Engineer: The target is the bacterial small ribosomal subunit protein bS20: MPNSVSAKKSHRQSLRRRARNRGQRSALRTAVRKVRDAVANGENEEATKLLAAATSKLDRAACKNLIHANKARRTKSRLNKLVNKNAQ

The starting nanobody, numbered sequentially along its chain, is: QVQLQESGGGLVQAGGSLRLSCAASAANFRIYSMGWYRQAPGKERAAAAAANIRGNIYAADSVKGRFTISRDNAKNTVYLQMNSLKPEDTAVYYCAAVIATPNLDRYWGQGTQVTVSS

Predicted starting complex, target first:
């Protein structure tokens, strides 16, 4: 039954993709949270460093269609505003 | 939305200690990252120590090992224990309550003067 073997392989690949995507979304949320925490603690230099890392992850996630490009753009804009306010 | 009242500042000799207190009037104190900033003459206000809502502690390199921040959520109060004080620690110390989501909202106390004589 070639269709049965192919269907089981396709199902396993789907489960692995879903698990990887959940982990990648969680890592993205963590990167964004780290920026906000550093800003809240007044850590100006650390916030700038973490902003660069979060920006890279947001751009890559949008390229992979893990998140919509508009969401990545909005999130980057909001984080940049936070970090710039913190440097004042 | 948040009012902060500092106390405990004063004049102290080098090597001495002071404990600052900051009482907050807030409906939900637990959602604020609390911190102590300081502004020395001719310098910009900078974070000295902070405690976020997740329990993470920050201390500036210049005060690590000497200053300890703690918070009492039941009393809506944050403390700064300052040990081994140096003349360089002379500044106005401000309590701050901060929420950084979705926008940065930062609330300041009036400031309390700490003067460390040599």
């Amino acid at each position: 039954m070639p269709n049965s073997v192919s269907a089981k392989k396709s199902h396993r690949q789907s489960l692995r993709r879903r698990a990887r995507n959940r982990g990648q979304r969680s890592a993205l949320r963590t990167a964004v949270r780290k920026v906000r925490d550093a800003v809240a603690n007044g850590e100006n230099e650390e916030a700038t460093k973490l902003l660069a890392a979060a920006t890279s992850k947001l751009d890559r996630a949008a390229c992979k269609n893990l998140i919509h490009a508009n969401k990545a753009r909005r999130t980057k804009s909001r984080l940049n505003k936070l970090v710039n306010k913190n440097a004042q | 939305q948040v009012q902060l009242q500092e106390s405990g500042g004063g004049l102290v000799q080098a090597g001495g200690s002071l404990r600052l207190s900051c009482a907050a009037s807030a409906a939900n104190f637990r959602i604020y990252s609390m911190g102590w900033y300081r502004q020395a003459p001719g310098k910009e206000r900078a974070a000295a120590a902070a405690a976020n809502i997740r329990g993470n502690i920050y201390a500036a390199d210049s005060v690590k090992g000497r200053f300890t921040i703690s918070r009492d959520n039941a009393k809506n109060t944050v403390y700064l224990q300052m040990n081994s004080l140096k003349p360089e620690d002379t500044a106005v110390y401000y309590c701050a309550a901060v929420i950084a989501t979705p926008n940065l909202d930062r609330y300041w106390g009036q400031g309390t003067q700490v003067t460390v004589s040599s």

Analyst: Every structure and binding outcome here is a prediction, with no measurement behind it.

Engineer: The binder's R54, in CDR2, forms a salt bridge with target D37 and lies against the like-charged R33. Is predicted binding gained or reduced with R to Y at position 54?

Analyst: Greatly reduced, and the mutant has no reliable bound pose. Tyrosine removes the repulsion from R33, but losing the salt bridge probably costs much more. The starting sequence remains the working design.

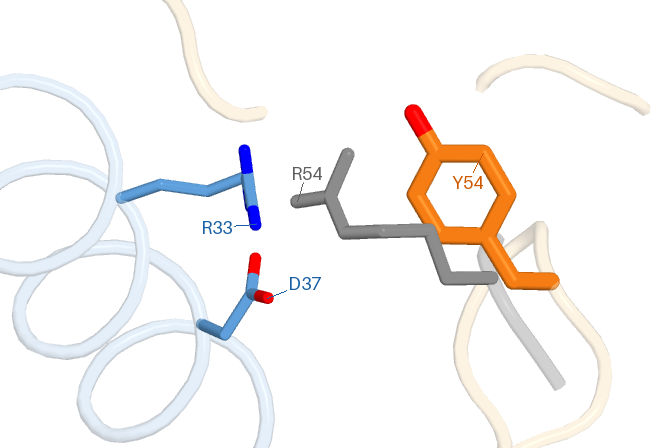
R to Y at position 54, overlaid on the earlier pose, with the old side chain gray, the new one orange and target R33 and D37 blue. Here and below, any dashes link polar atoms that lie close in one sampled model; only those that persist from model to model count as bonds in the text.

Engineer: In CDR3, R106 hydrogen bonds to target N86. In which direction does R to N at position 106 push modelled binding?

Analyst: Sharply downward, with no convincing placement on the target. Asparagine can hydrogen bond too, but it may be too short to reach. R106 stays.

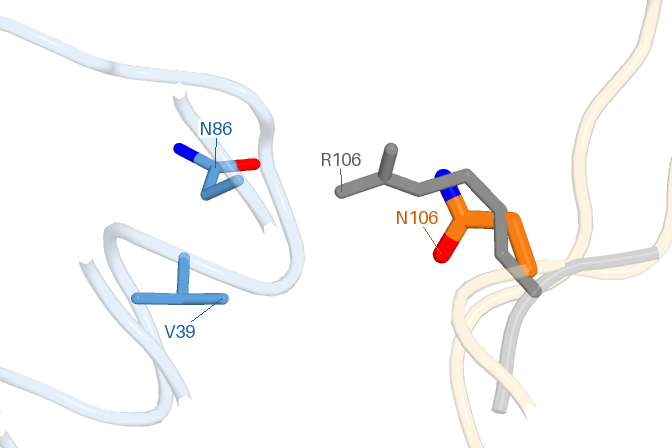
R to N at position 106, overlaid on the earlier pose, with target V39 and N86.

Engineer: S33, in CDR1, rests against target A40. Does S to I at position 33 weaken the interaction?

Analyst: No, the predicted interaction is essentially unaffected, so serine stays. Isoleucine still touches A40. The binder's N103 gains a backbone hydrogen bond to target K85, its L104 shifts from K85 to target R36, and its R54 stops packing against target R33. These changes may cancel out.

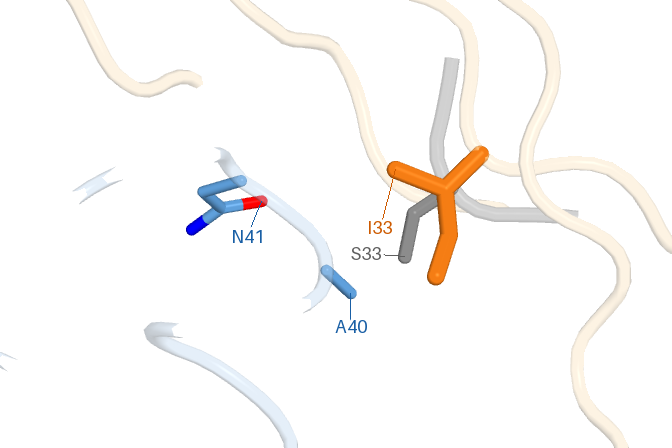
S to I at position 33, with target A40 and N41.

Engineer: T101, in CDR3, leans on target R36. Is binding gained or reduced with T to N at position 101?

Analyst: Gained, in the prediction, and this mutant becomes the working design. Asparagine keeps the R36 contact, while the binder's A100 now also touches target V39. The loop may settle more snugly without threonine's branch next to the backbone.

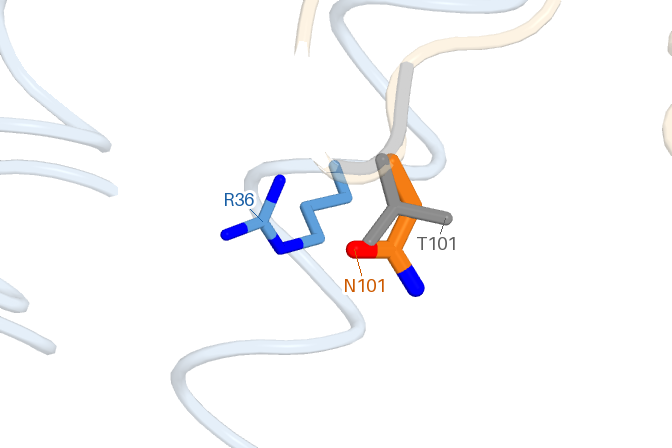
T to N at position 101, with target R36.

Engineer: N103, in the same loop, only grazes target L82. Which way does N to T at position 103 push binding?

Analyst: Nowhere; computed binding stays put. Threonine brushes L82 just as lightly, which suggests that neither side chain contributes much. The working design keeps N103.

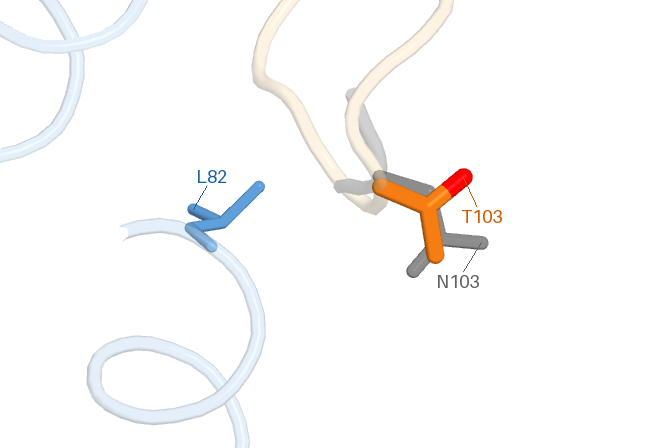
N to T at position 103, with target L82.

Engineer: L104, in CDR3, sits against target V39, K85 and N86, with a backbone hydrogen bond to K85. Does L to D at position 104 weaken the interaction?

Analyst: Yes, it is predicted to weaken it severely, leaving no dependable pose. Aspartate likely pays to shed water from its charge while offering little nonpolar surface in return. Leucine stays.

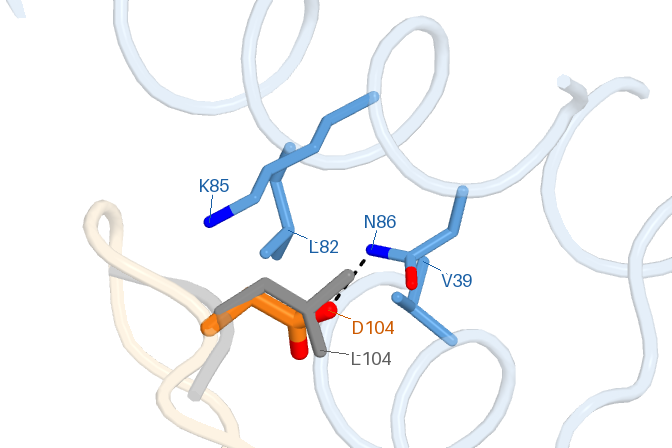
L to D at position 104, with target V39, L82, K85 and N86.

Engineer: Starting from those same leucine contacts, is binding gained or reduced with L to Y at position 104?

Analyst: Reduced, as modelled, so tyrosine is not kept. It lies against target R36, A40 and L82 instead, and the binder's R106 gains a hydrogen bond to the backbone of target V39. However, binder S33 loses target A40, and binder A100 loses both its V39 contact and its backbone hydrogen bond to R36. The larger ring seems to fit only by unsettling its neighbours.

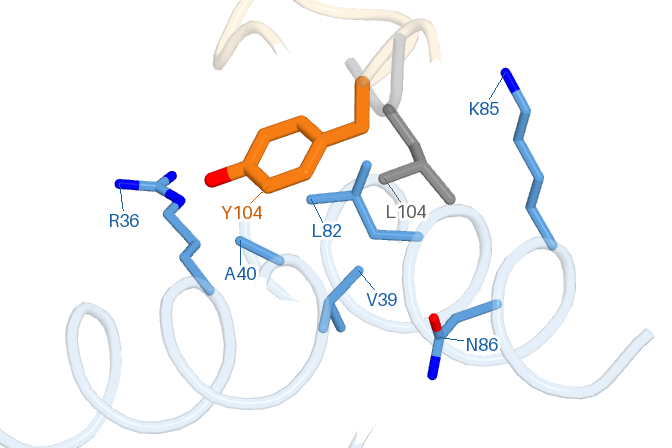
L to Y at position 104, with target R36, V39, A40, L82, K85 and N86.

Engineer: In which direction does L to A at position 104 push binding, given leucine's contacts with target V39, K85 and N86?

Analyst: Steeply downward in the prediction, and no trustworthy pose emerges. Alanine is nonpolar but probably too small to fill the space. With aspartate and tyrosine, this suggests that size and chemistry both matter, and L104 remains.

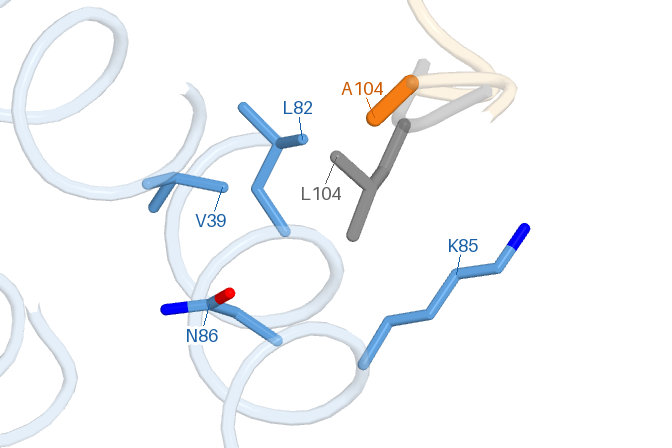
L to A at position 104, overlaid on the earlier pose, with target V39, L82, K85 and N86.

Engineer: I99, in CDR3, makes no consistent contact with the target. Does I to T at position 99 weaken the interaction?

Analyst: Yes, the computed interaction is far weaker, with no well-defined pose, so isoleucine stays. Target contacts don't explain this. I99 may support the shape of the loop from within the binder.

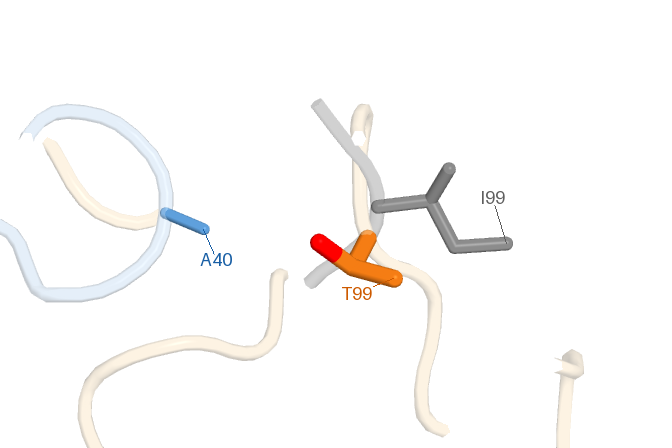
I to T at position 99, with target A40.

Engineer: The binder's S33 still touches target A40. Is binding gained or reduced with S to N at position 33?

Analyst: Predicted binding is gained, and N33 joins N101 in the working design. Asparagine touches A40 too, as serine and isoleucine do, so the benefit may lie in shifts elsewhere. The binder's framework Y37 now meets target G42, and its L104 meets target R36. The backbone hydrogen bond to R36 passes from binder A100 to N101, and A100 also leaves target V39 and A40.

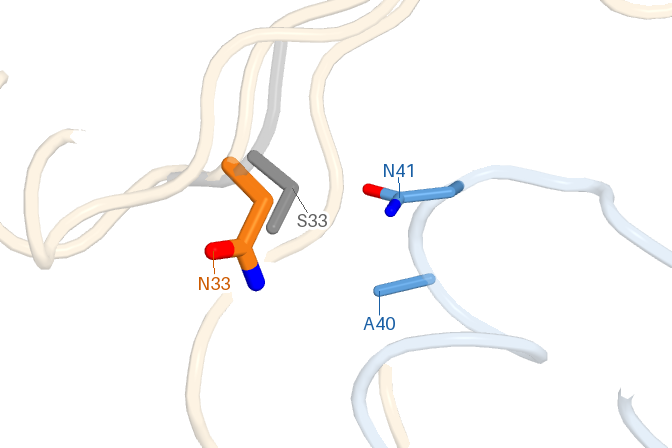
S to N at position 33, with target A40 and N41.

Engineer: The binder's R106 now hydrogen bonds to target N86 and to the backbone of V39 and A40. Where does R to T at position 106 push expected binding?

Analyst: Far downward, without a credible pose. Arginine's long side chain ends in several hydrogen bond donors, and threonine presumably cannot span the same partners. The substitution is dropped.

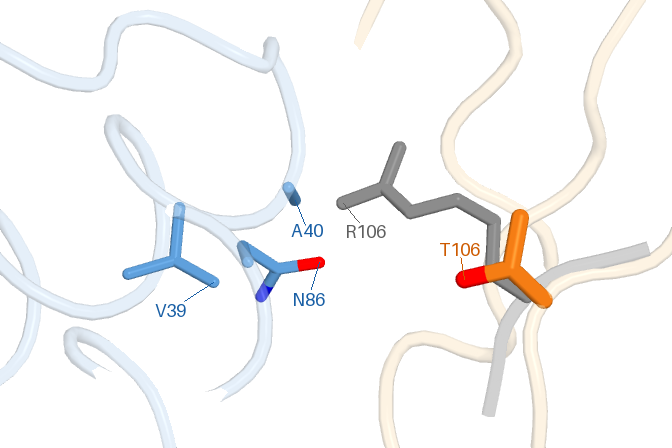
R to T at position 106, overlaid on the earlier pose, with target V39, A40 and N86.

Engineer: A50, in CDR2, sits against target N41. Does A to V at position 50 weaken the interaction?

Analyst: Yes, it weakens the modelled interaction, so alanine stays. Valine touches the same residue, and the contacts offer no explanation. Its extra bulk may crowd a close fit.

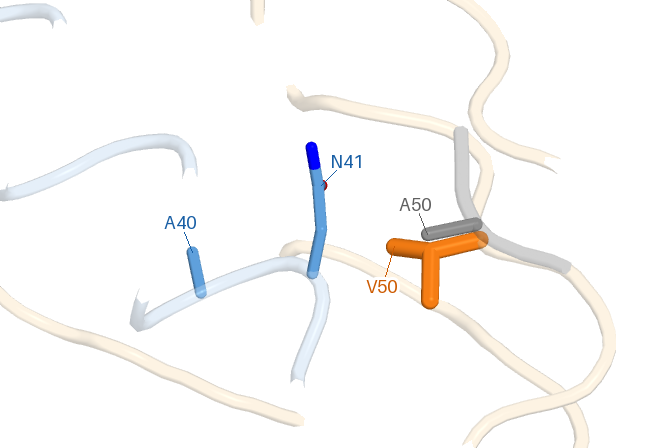
A to V at position 50, with target A40 and N41.

Engineer: In this working design, where R106 bonds to target V39, A40 and N86, is binding gained or reduced with R to N at position 106?

Analyst: The prediction is again a large reduction, with no reliable pose. Both shorter, neutral replacements fare badly, which points to arginine's reach and perhaps its charge. R106 is retained.

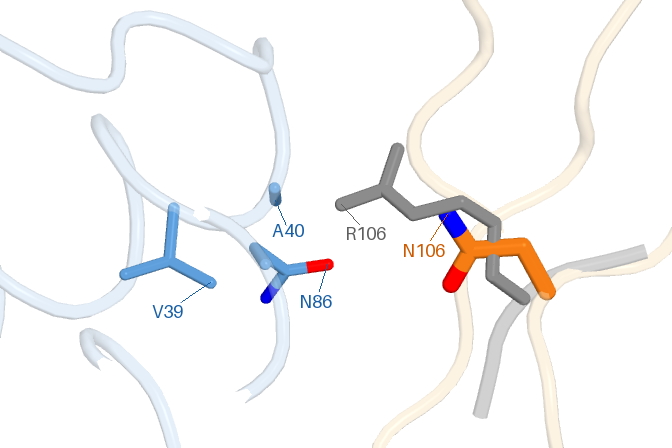
R to N at position 106, overlaid on the earlier pose, with target V39, A40 and N86.

Engineer: The binder's N103 now makes a backbone hydrogen bond to target K85. In which direction does N to S at position 103 push binding?

Analyst: Predicted binding stays about where it is, and N103 is kept. Serine makes the same bond. A contact through the backbone plausibly depends little on the side chain, in keeping with the tolerance for threonine here.

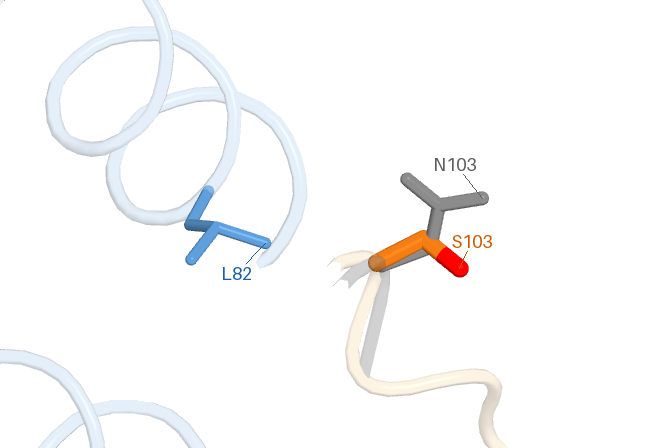
N to S at position 103, with target L82.

Engineer: The binder's L104 now nestles among target R36, V39 and L82. Does L to A at position 104 weaken the interaction in this setting?

Analyst: Yes, the computed loss is large here too, and no convincing pose remains. A lone methyl group probably cannot bridge those residues, so leucine stays.

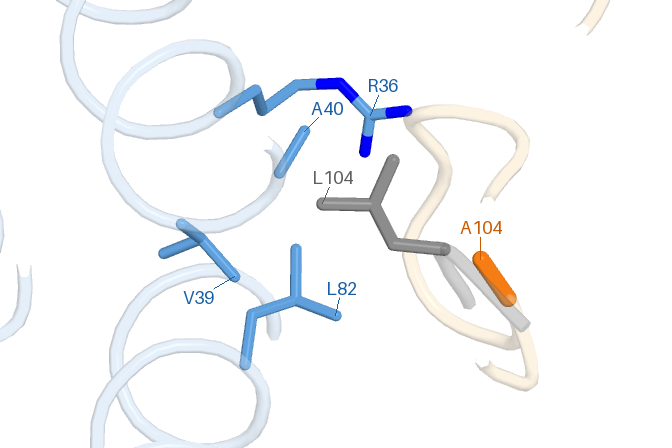
L to A at position 104, overlaid on the earlier pose, with target R36, V39, A40 and L82.

Engineer: A100, in CDR3, no longer has a lasting target contact. Is binding gained or reduced with A to D at position 100?

Analyst: Gained, by prediction, and the substitution enters the working design. Aspartate forms salt bridges with target R33 and R36, about one helical turn apart. The likely benefit is that an idle position now complements a positively charged patch.

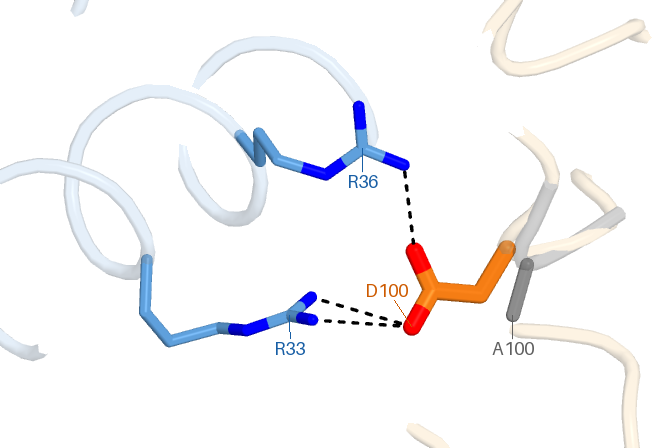
A to D at position 100, with target R33 and R36.

Engineer: Which design comes out best overall?

Analyst: The one combining S to N at position 33, A to D at position 100 and T to N at position 101. It is predicted to bind far better than the start, with moderate confidence in the interface. Its sequence is: QVQLQESGGGLVQAGGSLRLSCAASAANFRIYNMGWYRQAPGKERAAAAAANIRGNIYAADSVKGRFTISRDNAKNTVYLQMNSLKPEDTAVYYCAAVIDNPNLDRYWGQGTQVTVSS

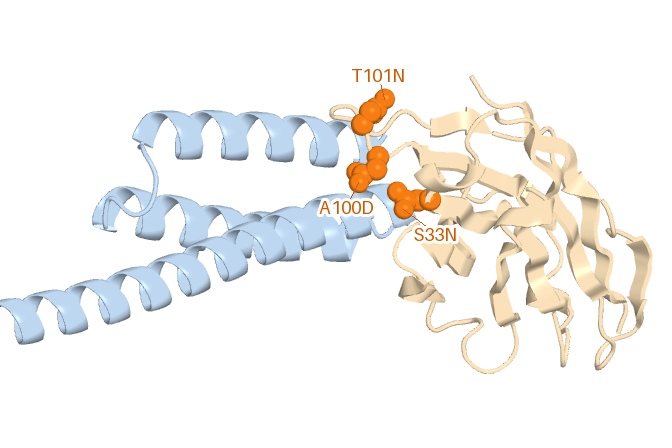
The whole final complex, with the target pale blue, the binder pale orange and the side chains that differ from the start as orange spheres.

Engineer: What does this target want from a binder?

Analyst: The predictions favor matching the charges along its helix, with binder D100 facing target R33 and R36, and binder R54 facing target D37. They favor a medium-sized nonpolar side chain, leucine, at 104 against target R36, V39 and L82. At 106 they favor arginine, which reaches target N86 and the backbone of V39 and A40.

Around these, the binder does best with asparagine at 33 and 101, a small alanine at 50 against target N41, and isoleucine at 99 despite its lack of steady target contact. Position 103 accepts asparagine, threonine or serine about equally.

The predictions argue against shortening R106, trading R54 for tyrosine, enlarging A50 to valine, putting threonine at 99, or placing aspartate, alanine or tyrosine at 104. Placement matters for charge: aspartate is favored at 100, where it pairs with the target's arginines, and strongly disfavored at 104, where it replaces nonpolar packing.